The target is subunit IIA of a PTS sugar transporter from Enterococcaceae, or possibly one domain of it. The site combines helices, strands and loops, with a hydrophobic patch bordered by polar and acidic side chains.

Target sequence: MQQGRILKVGEQAVDKEENILIFFGENITEGLRPYSVVQSIDEPEKIELSVGDKILFGQQEYQVTYVGRLVNQNLQTIQHTSFVFSDEPQDKLTSSVYLTPAKLPDISAGMTITYC

The starting design is a 64-residue minibinder: SSLYEEYEILVEKLNGGKRILLTITDKDNNIVADGLLFSDGRVVKSAVNPEAEEVIEEVIEELR

Predicted starting complex, target first:
Amino acid sequence: MQQGRILKVGEQAVDKEENILIFFGENITEGLRPYSVVQSIDEPEKIELSVGDKILFGQQEYQVTYVGRLVNQNLQTIQHTSFVFSDEPQDKLTSSVYLTPAKLPDISAGMTITYC
Amino acid sequence: SSLYEEYEILVEKLNGGKRILLTITDKDNNIVADGLLFSDGRVVKSAVNPEAEEVIEEVIEELR
């Protein structure tokens, strides 16, 4: 179990017409900050996501339904992944985590993200 | 070129290819440039130094 904390939600990170959130660590460059959720993960090198695992956005529980082949490496090295909130993964993206239910979580700066 | 040998280039096609996310890291896993290409042709990018800027600009040109 690893925990991260949302440091900033970019002004254009949430698009109600898209069920995708792009997460990066603090070292993202300035250009992408408005489009990203910036988090700091405690001991990111220990994250290993698998199908069936749970991710909590605050107290909002989601279950992992698909893990792209680059996800764990990207989380462990640069604290980056894209979360897709869809029950129908038509494009199995190599760098994305699919989550159910198919609904964007409420997110805000200061929120704890738990990687169970 | 030898410039690209110093960097890892991650290309992520998101939302069915409507967004292309670029992340360029050095050998120590520092992000030195990143970018987002939108389906309407808009490009957002930034880089930490001129060398990284050249790398991401060349990647973007290859994707167009």
């Amino acid at each position: 179990m690893q925990q991260g904390r949302i440091l900033k939600v970019g002004e254009q990170a949430v698009d109600k017409e898209e069920n995708i959130l792009i997460f990066f660590g603090e070292n993202i460059t300035e250009g992408l900050r408005p489009y990203s959720v910036v988090q700091s993960i405690d001991e990111p090198e220990k994250i290993e996501l698998s199908v069936g695992d749970k991710i909590l956005f605050g107290q909002q529980e989601y279950q992992v339904t698909y893990v792209g082949r680059l996800v764990n490496q990207n989380l462990q090295t640069i604290q980056h992944t894209s979360f897709v909130f869809s029950d129908e993964p038509q494009d199995k993206l190599t760098s994305s985590v699919y989550l159910t239910p198919a609904k964007l979580p409420d997110i805000s700066a200061g929120m704890t993200i738990t990687y169970c | 070129s030898s410039l690209y040998e110093e960097y890892e280039i991650l290309v992520e096609k998101l939302n069915g290819g409507k967004r292309i996310l670029l992340t360029i890291t050095d050998k120590d896993n520092n992000i030195v440039a990143d970018g987002l290409l939108f389906s309407d042709g808009r490009v957002v990018k930034s880089a930490v130094n001129p060398e990284a800027e050249e790398v991401i600009e060349e990647v973007i040109e290859e994707l167009r």

Every structure and binding effect here comes from computation, and none is measured.

In the starting model, binder residues L14, L21, T25 and I31 cover the target's I22, F24, L32 and I78, while binder L36, F38 and V44 gather around target Y35. Among the polar contacts, binder E12 meets target H80, binder N15 and R19 meet target E18, and binder D34 and S46 meet target T29. Each candidate is an edit to the binder, made on the best design so far.

## R19V

Does the R19V variant still hold onto the target as well as before? No, it is predicted to hold on less well. Binder R19, on the second strand, forms salt bridges with the target's D15 and E18. Valine is short and uncharged and makes no lasting contact, so the lost charge pairing is the likely cost. The starting design stays.

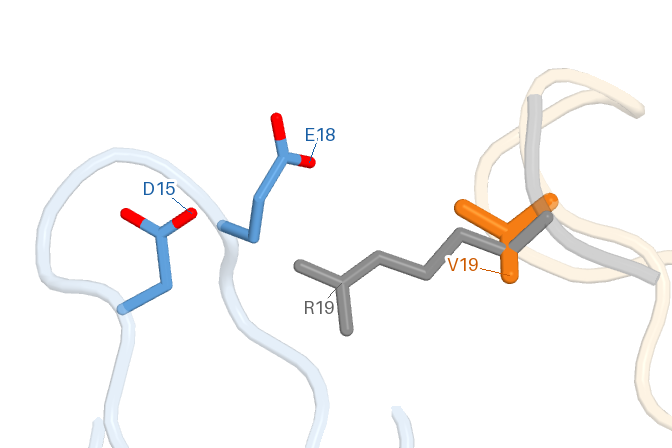
R19V beside target D15 and E18, with the old side chain in gray, the new one in orange and target residues in blue. Here and below, any dashes link polar atoms that lie close in one sampled model; the discussion ignores those that don't recur across predictions.

## E12S

How does E12S change affinity for the target? It is predicted to lower it sharply. On the binder's first strand, E12 hydrogen-bonds to target H80 and rests against H80 and S95. Serine offers only a hydrogen bond to S95, apparently being too short to reach the histidine. The edit is dropped.

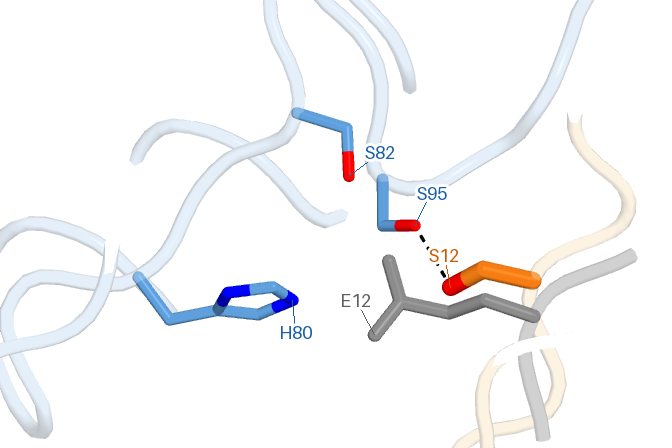
E12S with target H80, S82 and S95.

## N29T

In which direction does N29T move binding? In neither, by the prediction. The binder's loop residue 29 leans on target T77 whether it is asparagine or threonine, so the two small polar side chains seem to do the same job. N29 stays.

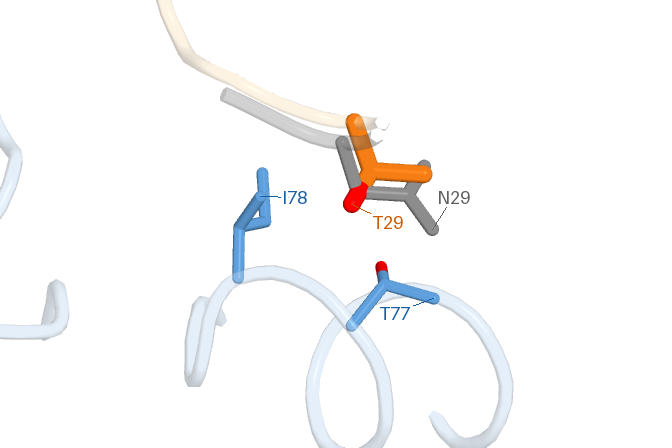
N29T with target T77 and I78.

## E12Q

Does binding drop with E12Q? Yes, modelled binding drops. Glutamine keeps the hydrogen bond to target H80 and adds one to target S95, but it no longer lies snugly against H80. It has glutamate's length without the charge, which suggests that the carboxylate itself matters near this histidine. The binder keeps E12.

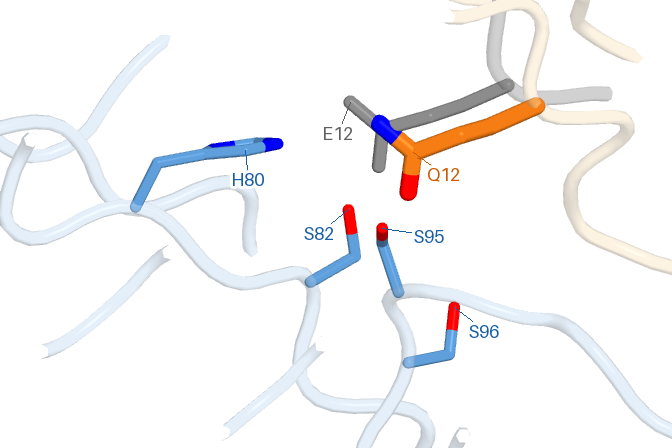
E12Q with target H80, S82, S95 and S96.

## A33Y

Tighter or looser binding after A33Y? Looser, in the prediction. Binder A33, on the third strand, only grazes target T29, and the much larger tyrosine finds no stable partner. Elsewhere, binder L10 gains contact with target S95 and binder E12 a hydrogen bond to target S82, so the contacts do not readily explain the decline. The edit is set aside.

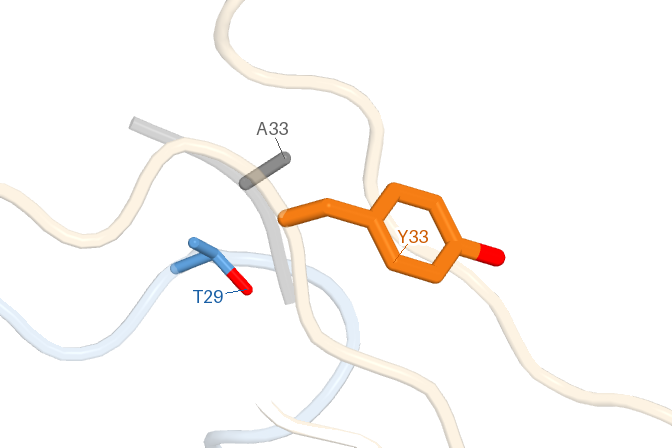
A33Y with target T29.

## E12L

Is the E12L variant worse at binding than the best design so far? Yes, it is predicted to be far worse. Leucine cannot make glutamate's hydrogen bond to target H80. That is a plausible cause, but the modelled arrangement is too uncertain to say what the leucine touches. E12 remains.

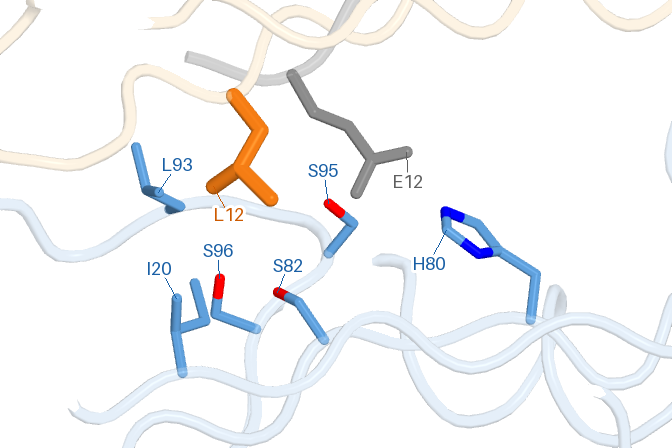
E12L with target I20, H80, S82, L93, S95 and S96.

## D34F

Does the binder hold on as well with D34F? No, its predicted hold is much weaker. Binder D34, on the third strand, hydrogen-bonds to both the backbone and side chain of target T29, and touches T29 and L32. Phenylalanine gives up those bonds and lies against the target's F24, L32 and I78.

The binder also shifts. Its E8 gains a salt bridge with target R69, its E12 leaves target H80 for L93 and the backbone of T94, and its L14 loses target I22. The added hydrophobic contact seems not to repay the disruption, and the edit is discarded.

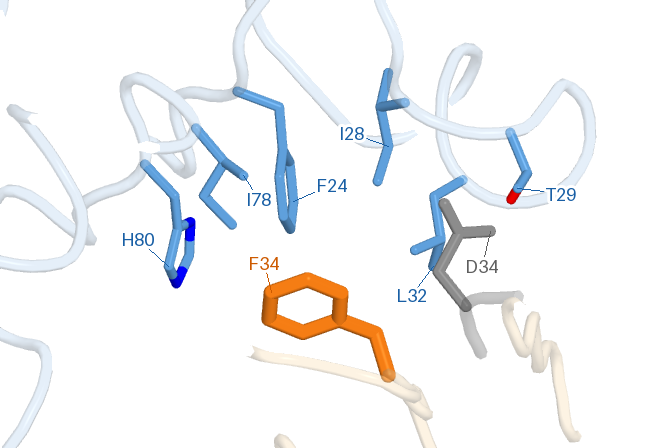
D34F with target F24, I28, T29, L32, I78 and H80.

## E12H

What does E12H do to affinity? It lowers the computed affinity greatly. Histidine can form hydrogen bonds, but it lacks the negative charge and flexible reach that glutamate brings to target H80. With no reliable placement for this candidate, that explanation is tentative. The binder again keeps E12.

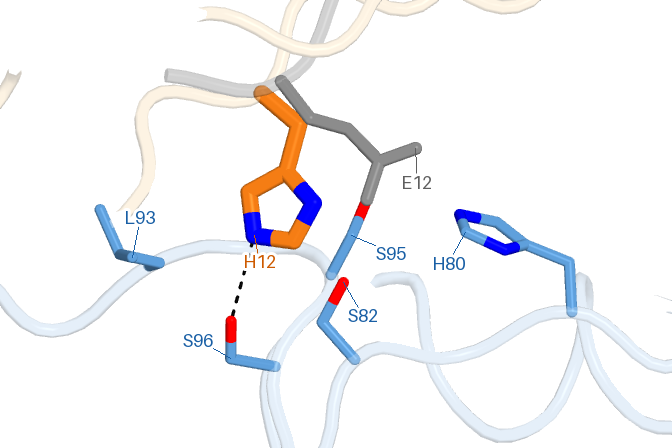
E12H with target H80, S82, L93, S95 and S96.

## L10S

Which way does binding move with L10S? Steeply downward, in the prediction. Binder L10, on the first strand, only brushes the target's L70, N74, H80 and S95. Serine keeps no regular contact, and binder T25 also loses target I78. The leucine may fill space or steady the binder's strands more than its light contacts suggest. It is retained.

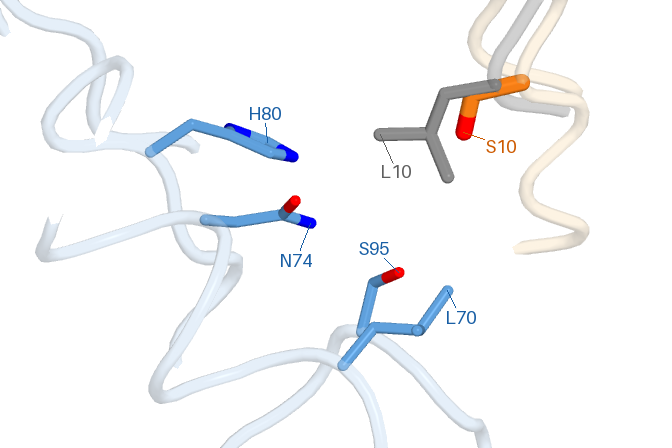
L10S with target L70, N74, H80 and S95.

## P50K

Does P50K make binding fall? No, predicted binding holds steady. Position 50 lies in the binder's helix, where neither proline nor lysine keeps in touch with the target, which probably explains the indifference. The edit is not carried forward.

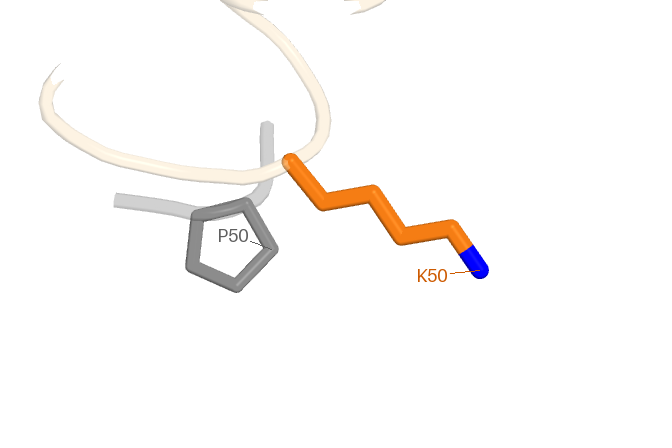
P50K, with no target residue near enough to draw.

## K13F

Tighter or looser after K13F? Neither, really, as modelled. On the binder's first strand, lysine and phenylalanine alike just skim target L93, so the ring gains little surface to bury. Binder N15 stops resting against target E18, at no evident cost. K13 stays.

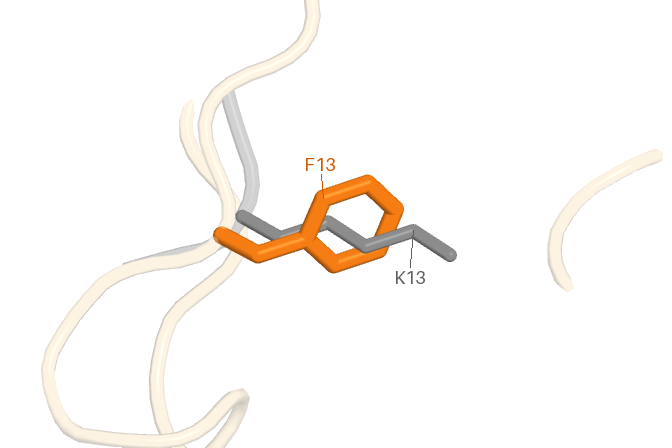
K13F, with no target residue close enough to show.

## L10F

Is L10F worse than the best design so far? Yes, its predicted binding is worse. Phenylalanine settles against target L70, replacing leucine's light touches on target L70, N74, H80 and S95. The loss is milder than with serine, suggesting that this position favors a hydrophobic side chain and that leucine's shape fits better than a ring. The starting design still stands.

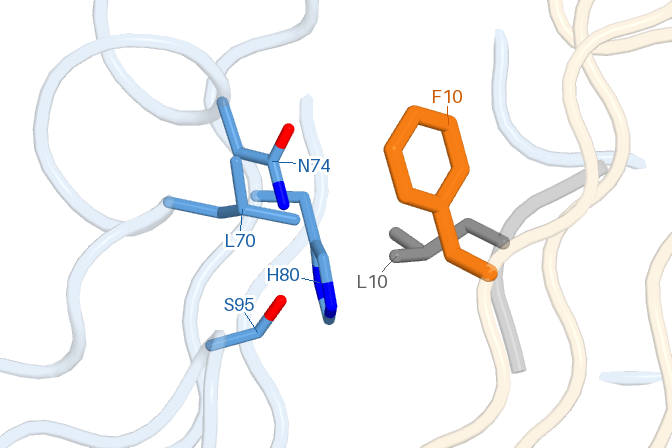
L10F with target L70, N74, H80 and S95.

## D34Q

Does the D34Q variant hold onto the target as well as before? Yes, and it is predicted to hold far better. Glutamine preserves aspartate's hydrogen bonds to the backbone and side chain of target T29, and its contact with T29 and L32, while also reaching target F24. Being longer and neutral, it probably suits the edge of the hydrophobic patch while still satisfying T29, which phenylalanine cannot do. This candidate becomes the best design so far.

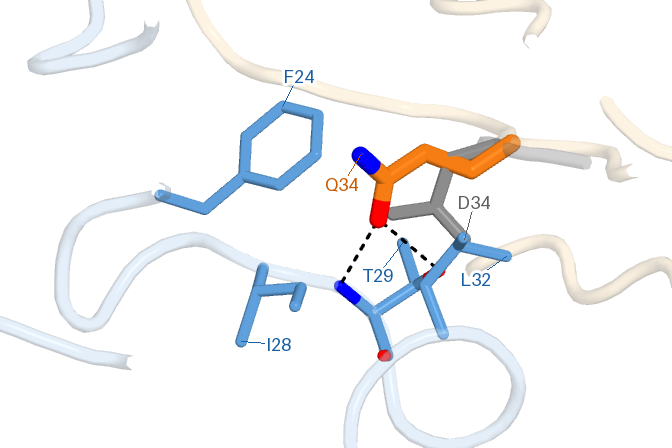
D34Q with target F24, I28, T29 and L32.

## E12L alongside Q34

How does E12L change affinity now that the binder carries Q34? It is again expected to lower it sharply. Leucine sits against target L93 and S95 and loses glutamate's hold on target H80. Binder L14 and L21 gain contact with target I20 and L32, respectively, but this apparently cannot replace the polar interaction. The edit is dropped.

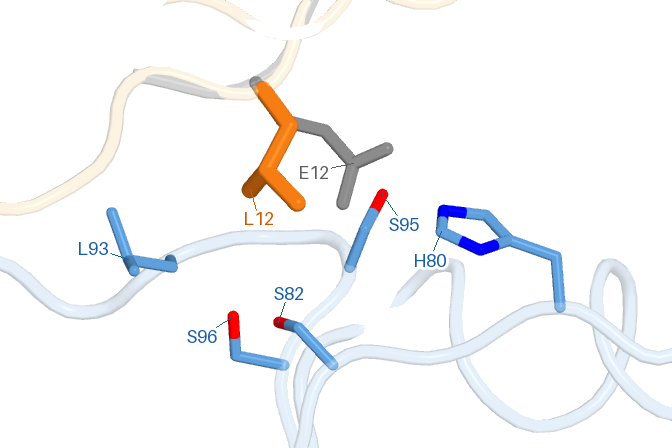
E12L with target H80, S82, L93, S95 and S96.

## V48M

In which direction does V48M shift binding? The prediction shows no real shift. Binder V48, in a loop, is only just within reach of target T29. Methionine makes fuller contact there, but that alone seems to add little. The edit is not kept.

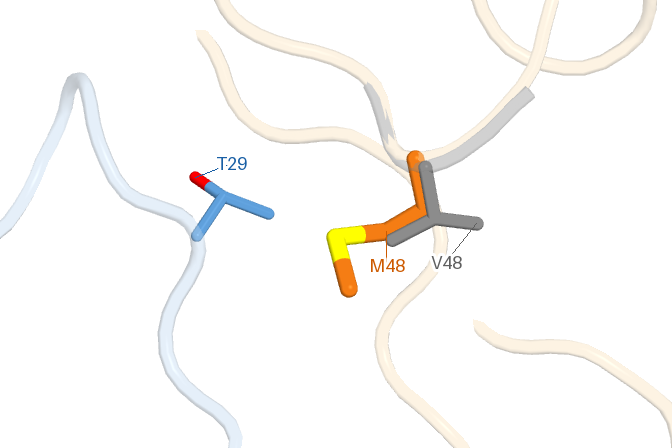
V48M with target T29.

## Q34V

Does binding drop with Q34V? Yes, predicted binding drops a long way. Valine still meets target F24 and L32 but loses glutamine's contact and hydrogen bonds with target T29. As with phenylalanine, the likely lesson is that hydrophobic contact here pays only when those bonds survive. Q34 stays.

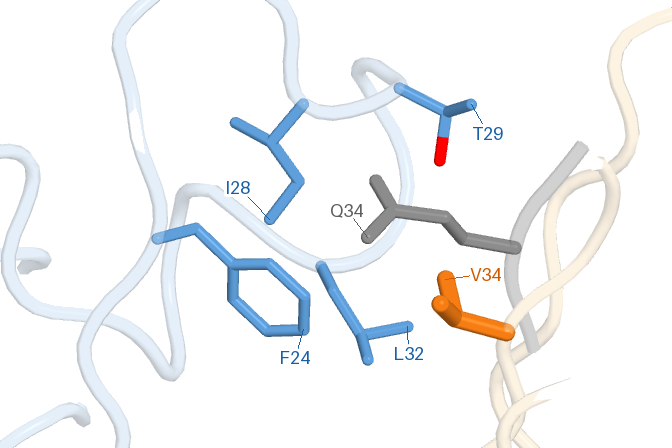
Q34V with target F24, I28, T29 and L32.

## N29Q

Tighter or looser binding after N29Q? Neither, by the computation. Glutamine in this binder loop rests on target T77, as asparagine and threonine do, and its extra length finds no new partner. The binder keeps N29.

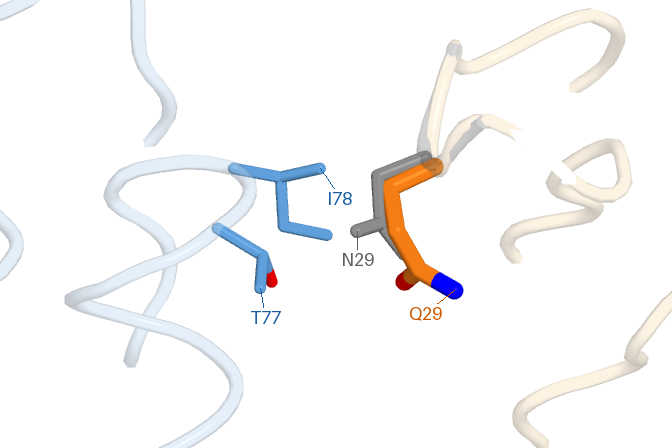
N29Q with target T77 and I78.

## V48K

Is the V48K variant worse at binding than the best design so far? No, it is predicted to be better. Where valine hardly reaches target T29, lysine lies along it and hydrogen-bonds to the backbone of target N27. Methionine also meets T29 without benefit, so the new bond is the likely source of the gain. The edit is carried forward.

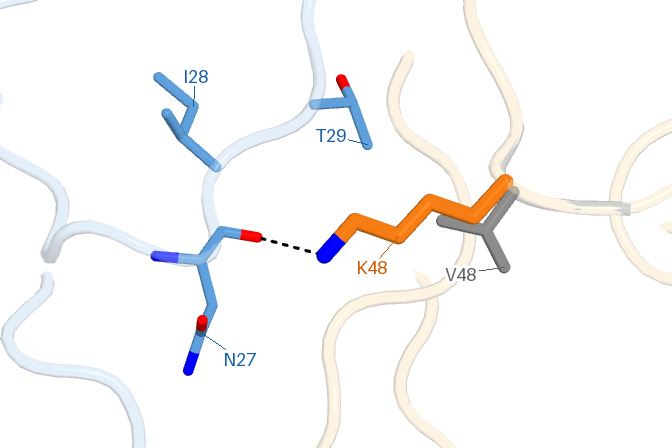
V48K with target N27, I28 and T29.

## The resulting design

The best design overall carries D34Q and V48K. It is predicted to bind far better than the start, and its interface is modelled with confidence.

Final sequence: SSLYEEYEILVEKLNGGKRILLTITDKDNNIVAQGLLFSDGRVVKSAKNPEAEEVIEEVIEELR

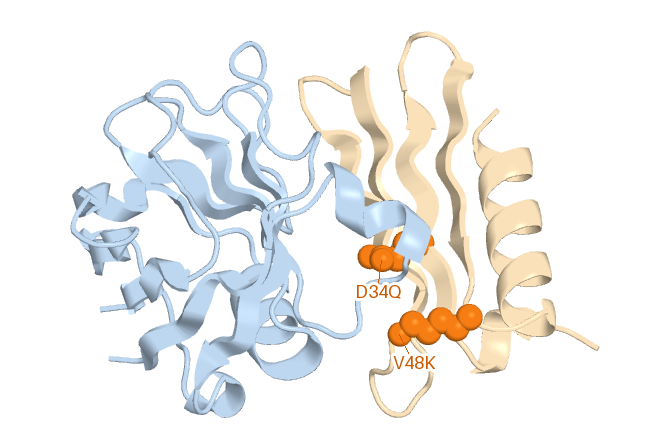
The whole final complex, with the target in pale blue, the binder in pale orange and the side chains that differ from the start as orange spheres.

## What this target wants

The predictions favor hydrophobic coverage edged with well-placed polar side chains. Binder L14, L21, T25 and I31 cover target I22, F24 and I78, and binder L36, F38 and V44 surround target Y35, although no candidate tests these positions.

Around target T29, the favored binder residues are long, with tips that can hydrogen-bond: glutamine at 34, which bonds to T29 while reaching target F24, and lysine at 48, which bonds to the backbone of target N27. They work beside the binder's unedited S46. Elsewhere on the binder, the predictions favor glutamate at 12 for target H80 and S82, arginine at 19 for target E18, and leucine at 10. Binder positions 13, 29 and 50 tolerate the edits tried without gaining from them.

The predictions argue against replacing the binder's E12, even with glutamine, and against trading its polar contacts at 19 or 34 for purely hydrophobic side chains. They also disfavor serine or phenylalanine at 10 and a bulky tyrosine at 33.